Student: The target is bacterial ribosome-binding factor A: MAIQRTDRLNSLLKEVISEVIRRDVRNPYVTELVTVTRVQISRDLRYAKVFISIIGSEQAKVETIEALNSAAGFIAVNASQKVVMRYFPELNFKLDDSVDKHMRIEELLGKITKERESRQGDNSDQLEQEP

The starting design is an antibody Fv: VH: QVQLVQSGAEVKKPGASVKVSCKASGYKITTYLINWMRQAPGQGLEWMGWILLVLGMKKYADKFQGRVTFTLDTSISTAYMELSRLRSDDTAVYYCARPGKLGLDGLGYWGQGTLVTVSS VL: DVVMTQSPLSLPVTLGQPASISCRSSQSLLDSRGNNTLHWYLQKPGQSPQLLIYKASNRFSGVPDRFSGSGSGTDFTLKISRVEAEDVGVYYCMQNLQGPYTFGQGTKLEIK

Backbone model:
């Protein structure tokens, strides 16, 4: 029961926070590369970690997380208008690096394949560039 | 230390525009909200809006919508407020200010103010 | 728009005596987390405003402990336990729950 209730809250918060970010984040260098991947509400329902996947340089990821946290109050107020909760949790935005770890694994495998193909003269796929 | 340093006083005629600058040091200007306020002589404070560049977010108070524009030049860490079609009742000291970490913690850091005088 | 009403508008005080400033909002300032989005500023003569109290009751960094804030919802109070000469200026309350963000009219504190 508690796990199902928390899972429902996490899913609801992910939906409404994603909508507020999609509507209000207007930087063309950021808007297509930011995704809310999951939300983890605390047991007392007062705090929520909001995990964000960002495609870009490490500097862009740091700056985007800092900006989201500087706007966390604004996002919370707007998101709270879309849900029925007694108190909306305080938001803390964090980088979700699980996607990057998978991409780094794919990059390493691609480099190994490219090295084997270059010994044979084959073309290789373009690896995703990260700064 | 976080510091906001504004451009000097300006005298303008009605119908002109003014562009006030706010140079930030001690933090990255693109990652925090920059609020703009004004204060007419002998009067209280009036909020004009804010900008958060990294997220492409702006908010203008309805009173100023259509006359005010907020921009940033990140290469020199400077925010700008431009107010067009000036009137005599736009005479005021204009302030930039930054909130704390979460944006709703009040305005902890203020520029020194820029007097704009509009006279015929 | 949220109207912020301060009283008194003029507050002469004897050095060393307490002072109290009231701020009333036309709407509740409780945010979705139960925090009061009400802040207090002091504007000393010839200076820009400086933050004293944020979220009704939290002292900003460097603010002396003789300053305290209280209240919730629509009624808020700033108190100075013992007024010093450096406390002279105009005090403003401000809400930033709803745009446009709005300030009270100001309370001018003077030494008698």
């Amino acid at each position: 029961m508690a796990i199902q209730r928390t899972d429902r809250l996490n899913s609801l918060l992910k939906e409404v926070i994603s909508e507020v970010i999609r509507r209000d984040v207007r930087n063309p260098y950021v808007t297509e590369l930011v995704t809310v991947t999951r939300v983890q509400i605390s047991r007392d329902l007062r705090y929520a970690k909001v995990f964000i996947s960002i495609i870009g340089s490490e500097q862009a990821k740091v700056e985007t997380i800092e900006a989201l946290n500087s706007a966390a109050g604004f996002i919370a107020v707007n998101a709270s208008q879309k849900v029925v909760m007694r108190y909306f949790p305080e938001l803390n935005f964090k980088l979700d690096d699980s996607v990057d770890k998978h991409m780094r694994i794919e990059e390493l495998l691609g480099k190994i394949t490219k090295e084997r193909e270059s010994r044979q003269g084959d073309n290789s796929d373009q690896l995703e560039q990260e700064p | 230390q976080v510091q906001l340093v504004q451009s000097g006083a300006e005298v303008k005629k009605p119908g002109a525009s003014v562009k006030v600058s706010c140079k930030a040091s001690g933090y990255k200007i693109t990652t925090y909200l920059i609020n703009w306020m004004r204060q007419a002589p002998g009067q209280g404070l009036e909020w004009m809006g804010w900008i958060l560049l990294v997220l492409g977010m702006k908010k203008y108070a309805d009173k100023f919508q259509g006359r005010v524009t907020f921009t940033l030049d990140t290469s020199i860490s400077t925010a700008y407020m431009e107010l067009s079609r000036l009137r005599s009742d736009d005479t005021a000291v204009y302030y930039c200010a930054r909130p704390g970490k979460l944006g709703l913690d009040g305005l902890g850091y203020w520029g020194q103010g820029t007097l704009v005088t509009v006279s015929s | 728009d949220v109207v912020m009403t301060q009283s008194p508008l003029s507050l002469p005080v004897t050095l060393g005596q307490p002072a109290s400033i009231s701020c009333r909002s036309s709407q509740s300032l409780l945010d979705s987390r139960g925090n009061n989005t009400l802040h207090w500023y002091l504007q000393k003569p010839g200076q820009s405003p400086q933050l004293l109290i944020y979220k009704a009751s939290n002292r900003f960094s460097g603010v002396p402990d003789r300053f305290s804030g209280s209240g919730s919802g629509t009624d808020f109070t700033l108190k100075i336990s013992r007024v010093e000469a450096e406390d002279v200026g105009v005090y403003y309350c401000m809400q930033n729950l709803q745009g446009p963000y709005t300030f009270g009219q100001g309370t001018k504190l003077e030494i008698k």

How does it sit on the target?

Tutor: The prediction doesn't settle on a reliable placement. All structures and outcomes here are computed, so experiments could tell a different story. Numbering runs sequentially along each chain, not by an antibody scheme. Binder residues carry VH or VL, and each candidate is compared with the reference, the best design so far.

Student: VH K28R replaces a CDR-H1 lysine whose contacts are therefore unknown. Does it disrupt association with the target?

Tutor: No, association is predicted to improve, and this becomes the reference. The Fv now has a defined pose, with VH Arg28 resting against the target's Glu63 and forming salt bridges to Glu63 and Glu66. Lysine is positive too, but arginine's broader guanidinium group probably spans these neighbouring helical glutamates better.

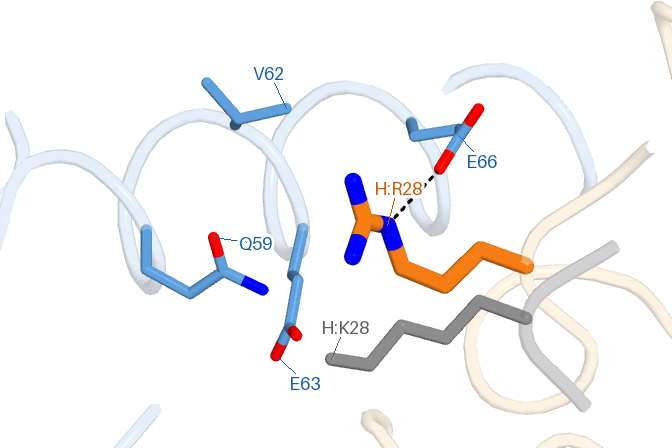
VH K28R with target Gln59, Val62, Glu63 and Glu66, showing the old side chain in gray, the new in orange and target residues in blue. Dashes in these pictures mark polar contacts in a single prediction; the text follows the consensus of the predictions, so the two can differ.

Student: VH Leu102, in CDR-H3, only grazes the target's Asn69, Ser70, Ala72 and Gly73. Does L102G make a weaker binder?

Tutor: Not weaker; it is predicted to be stronger, so the edit joins the reference. VH Gly102 just brushes target Ser70, but VH Leu104 now meets target Phe74, and VL Asn35 hydrogen-bonds to target Glu90. Shedding a bulky, little-used side chain may let the surrounding loops settle closer.

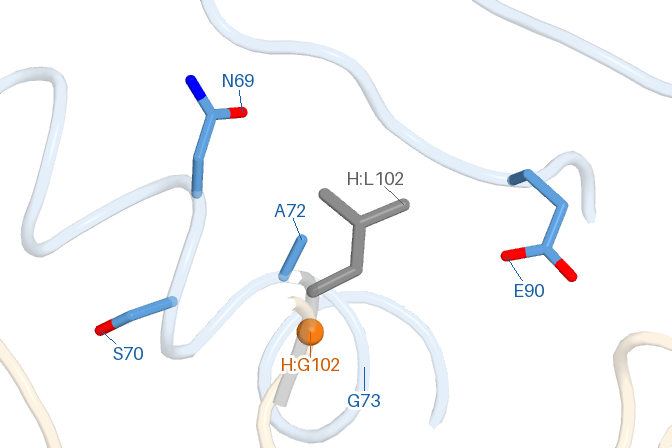
VH L102G with target Asn69, Ser70, Ala72, Gly73 and Glu90.

Student: VL Ser32, in CDR-L1, hydrogen-bonds to target Ser80 and shares a backbone hydrogen bond with target Phe88. Does S32D compromise binding relative to the reference?

Tutor: Yes, predicted binding is far worse, so the reference stands. VL Asp32 keeps both bonds and also presses against Ser80. VL Arg33 gains contact with target Phe88, while VL Tyr101 loses target Phe74. That hardly explains so large a drop, though partly burying a charge could be costly.

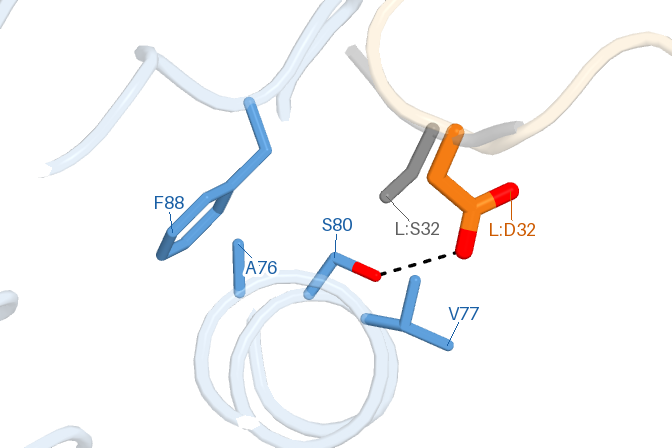
VL S32D with target Ala76, Val77, Ser80 and Phe88.

Student: VH Leu55, in CDR-H2, nestles against the target's Val25, Ala67 and Leu68, with backbone hydrogen bonds to Arg26 and Asn27. Should L55E go into affinity maturation?

Tutor: No, it severely undermines modelled binding, and the Fv can no longer be placed reliably. The leucine covers a nonpolar patch between a target loop and helix, where a carboxylate would probably give up its water for little in return.

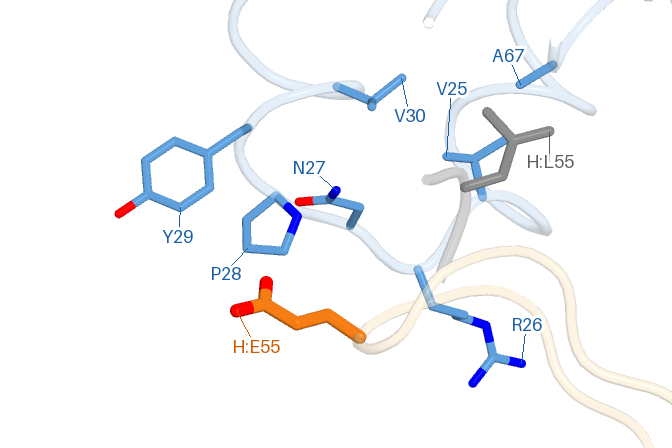
VH L55E laid onto the reference pose, with target residues including Val25, Arg26, Asn27 and Ala67.

Student: VH Leu104, in CDR-H3, lies against target Gly73 and Phe74. Does L104T disrupt association?

Tutor: No, predicted association is about the same, and the reference stays. VH Thr104 keeps Gly73 but no longer reaches Phe74. VL Tyr101 also loses Phe74, while VL Arg33 picks up target Phe88. Leucine's full reach seems dispensable here.

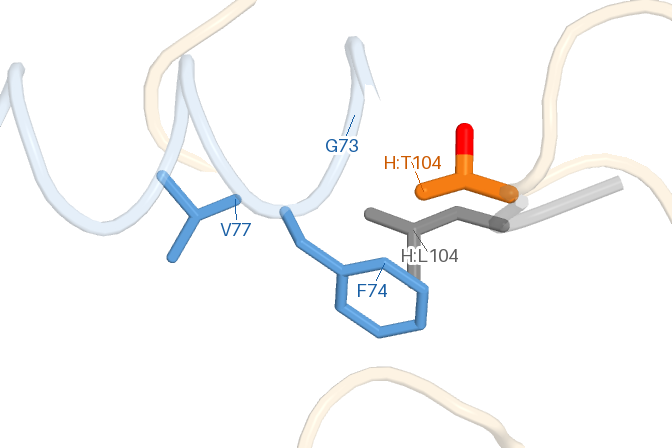
VH L104T with target Gly73, Phe74 and Val77.

Student: VH Met57, in CDR-H2, rests on target Val25. I wonder whether M57L makes a weaker binder.

Tutor: Yes, a far weaker one by prediction, so methionine stays. VH Leu57 only skims the target's Asp24, Val25, Arg26 and Phe74, and VL Tyr101 loses Phe74. Both side chains are hydrophobic, but the shorter, branched leucine probably cannot reach in as flexible methionine does.

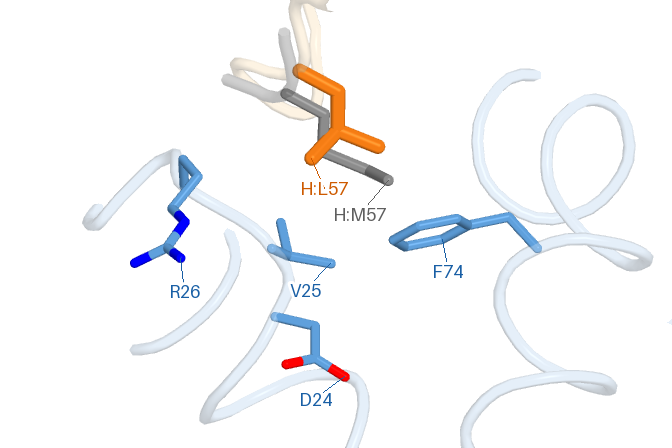
VH M57L with target Asp24, Val25, Arg26 and Phe74.

Student: VH Thr31, in CDR-H1, sits against the target's Glu63, Glu66 and Ala67. It hydrogen-bonds to Glu66 and has a backbone hydrogen bond to Ser70. Does T31Y compromise binding?

Tutor: Yes, computed binding falls sharply, and the edit is dropped. No dependable pose remains to read contacts from. An aromatic ring may be too large for a position so close to the helix.

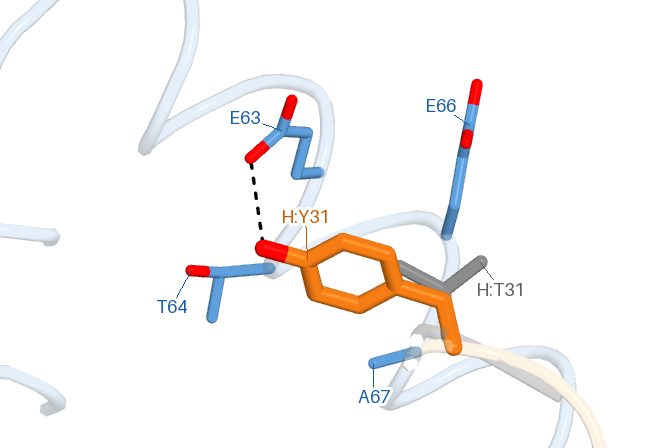
VH T31Y with target Glu63, Thr64, Glu66 and Ala67.

Student: VH T31I replaces that same threonine and keeps its beta branch. Should it go into affinity maturation?

Tutor: No, it is predicted to undermine binding badly. VH Ile31 retains the packing and the Ser70 bond but cannot hydrogen-bond to Glu66. VH Tyr32 also loses target Glu66, and VL Tyr101 loses target Phe74. The missing hydroxyl, the added bulk or both could be responsible.

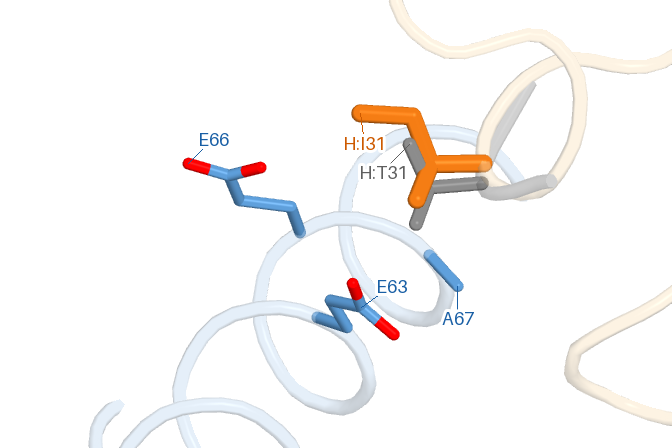
VH T31I with target Glu63, Glu66 and Ala67.

Student: VH T31L branches farther out at that same helix contact. Does it disrupt association?

Tutor: Yes, modelled association is severely disrupted, with no trustworthy pose, so the reference keeps threonine. Moving the branch doesn't help, presumably because leucine is also larger than threonine and lacks a hydroxyl.

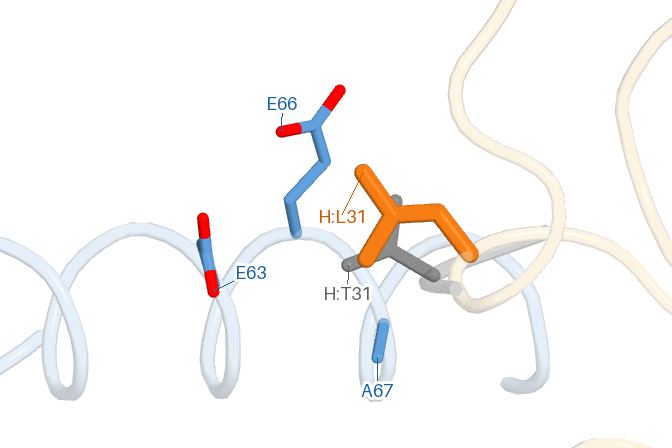
VH T31L with target Glu63, Glu66 and Ala67.

Student: VH Leu33, in CDR-H1, touches target Phe74. Can you tell me whether L33F weakens the binder?

Tutor: It is predicted to strengthen it, in fact, and the reference becomes VH K28R/L33F/L102G. VH Phe33 contacts both Ala71 and Phe74 on the target. VH Met57 now reaches Phe74 too, and VH Gly102 gains backbone hydrogen bonds with target Ser70 and Phe74. The ring probably fills this hydrophobic space better, helping seat CDR-H3. VL Tyr101 loses Phe74 even here, so that loss alone is unlikely to explain the earlier setbacks.

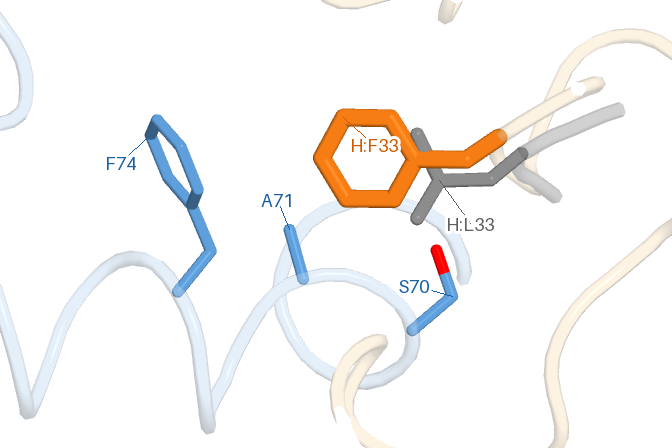
VH L33F with target Ser70, Ala71 and Phe74.

Student: VL Thr37, in CDR-L1, has no consistent contact with the target. Does T37Y compromise binding relative to the new reference?

Tutor: No, it roughly matches it in the prediction, and isn't carried forward. VL Tyr37 reaches target Val77, but VL Asp31 loses that same residue. VL Ser32 also loses its backbone bond with target Phe88, and VL Arg33 its packing against target Glu90. The gain and losses seem to cancel.

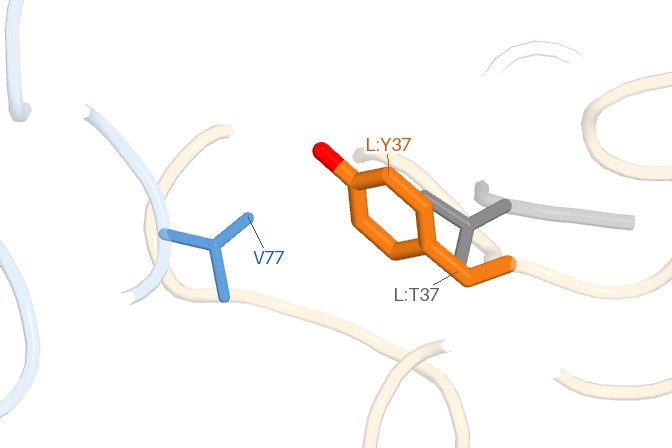
VL T37Y with target Val77.

Student: VH Thr31 still contacts target Glu63, Glu66, Ala67 and Ser70. Should T31V go into affinity maturation?

Tutor: It's optional; predicted binding is about unchanged, and the reference keeps threonine. VH Val31 holds the packing and the Ser70 bond without the hydrogen bond to Glu66, while VH Gly102 loses its backbone bonds to target Ser70 and Phe74. Valine is nearly threonine's size, which suggests that bulk matters more than the hydroxyl. The comparison is imperfect, since the isoleucine and leucine candidates lack VH L33F.

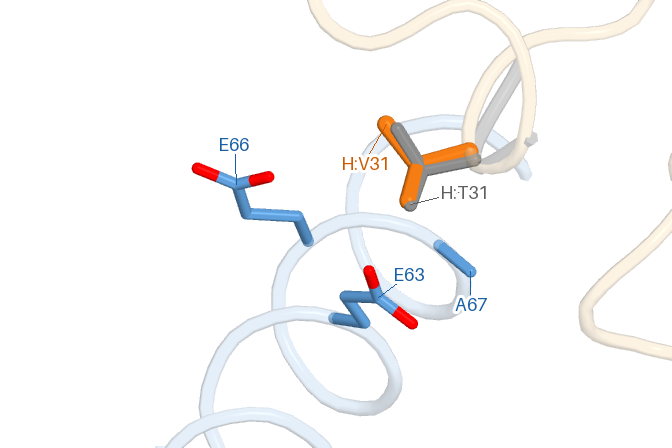
VH T31V with target Glu63, Glu66 and Ala67.

Student: VH Lys101, in CDR-H3, makes only glancing contact with target Ser70. Does K101T disrupt association?

Tutor: No, computed association is essentially unaffected, and the reference stands. VH Thr101 has no lasting target contact, so this side chain probably contributes little. VH Gly102 loses its backbone bonds to target Ser70, Gly73 and Phe74, and the contacts don't explain why that costs so little.

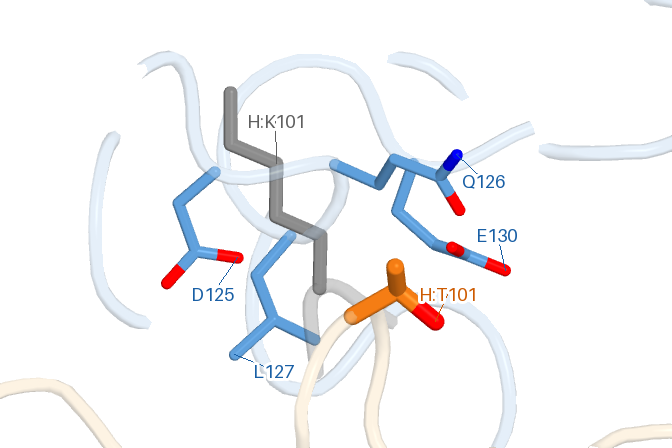
VH K101T, with the reference binder laid onto the candidate's pose, and target Asp125, Gln126, Leu127 and Glu130.

Student: With VH L33F present and VH Thr31 making those same helix contacts, I wonder whether T31Y gives a weaker binder.

Tutor: Yes, it is predicted to be far weaker, and is left out. VH Tyr31 keeps target Glu63, Glu66 and the Ser70 bond, but loses Ala67 and the hydrogen bond to Glu66. VH Arg28 loses its packing against Glu63 and its salt bridge to Glu66, and VH Gly102 its bond to Ser70. The ring appears to crowd its neighbours away from the helix, consistent with a size limit.

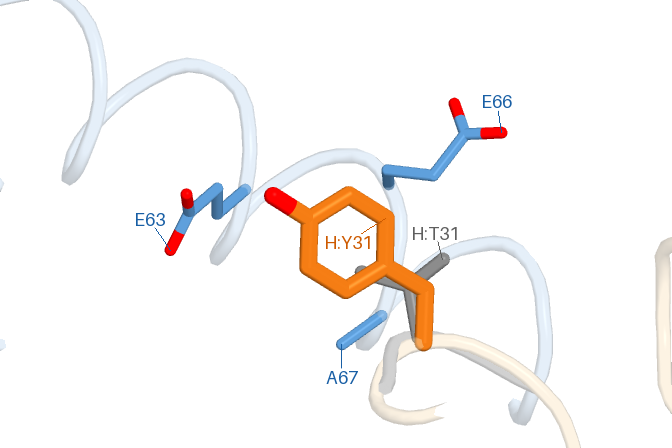
VH T31Y in the design carrying VH L33F, with target Glu63, Glu66 and Ala67.

Student: Which candidate ranks best overall?

Tutor: VH K28R/L33F/L102G, which has a confidently modelled interface and is predicted to bind far better than the start: VH: QVQLVQSGAEVKKPGASVKVSCKASGYRITTYFINWMRQAPGQGLEWMGWILLVLGMKKYADKFQGRVTFTLDTSISTAYMELSRLRSDDTAVYYCARPGKGGLDGLGYWGQGTLVTVSS VL: DVVMTQSPLSLPVTLGQPASISCRSSQSLLDSRGNNTLHWYLQKPGQSPQLLIYKASNRFSGVPDRFSGSGSGTDFTLKISRVEAEDVGVYYCMQNLQGPYTFGQGTKLEIK

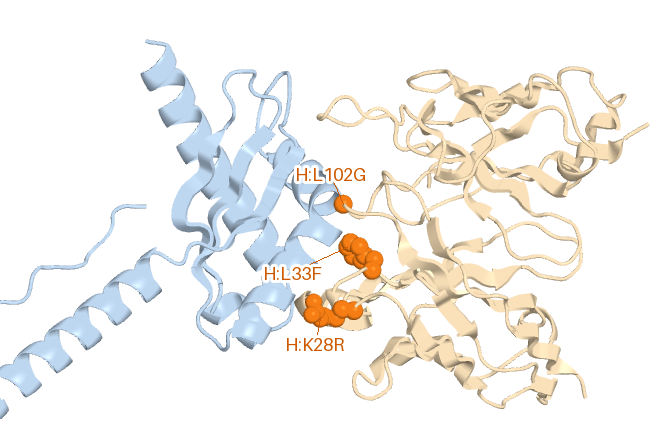
The whole final complex, with the target in pale blue, the binder in pale orange and the side chains that differ from the start as orange spheres.

Student: So what does this target want from a binder?

Tutor: The predictions favor a close fit along its helical surface from Glu63 to Ser80. At the acidic end, they favor arginine at VH 28 for Glu63 and Glu66, and a small threonine or valine at VH 31. The hydrophobic middle suits phenylalanine at VH 33, which joins VH Trp50 and VH Met57 around target Phe74, while VH Leu55 covers target Val25, Ala67 and Leu68. Glycine at VH 102 seems to let the CDR-H3 backbone approach the helix. Farther along, neutral VL Ser32 bonds to target Ser80 and Phe88, and VL Arg33 and VL Asn35 engage target Glu90.

VH 101, VH 104 and VL 37 each tolerate the one substitution tried, without predicted gain. The predictions argue against anything bulkier than threonine or valine at VH 31, a negative charge at VH 55 or VL 32, and leucine in place of methionine at VH 57.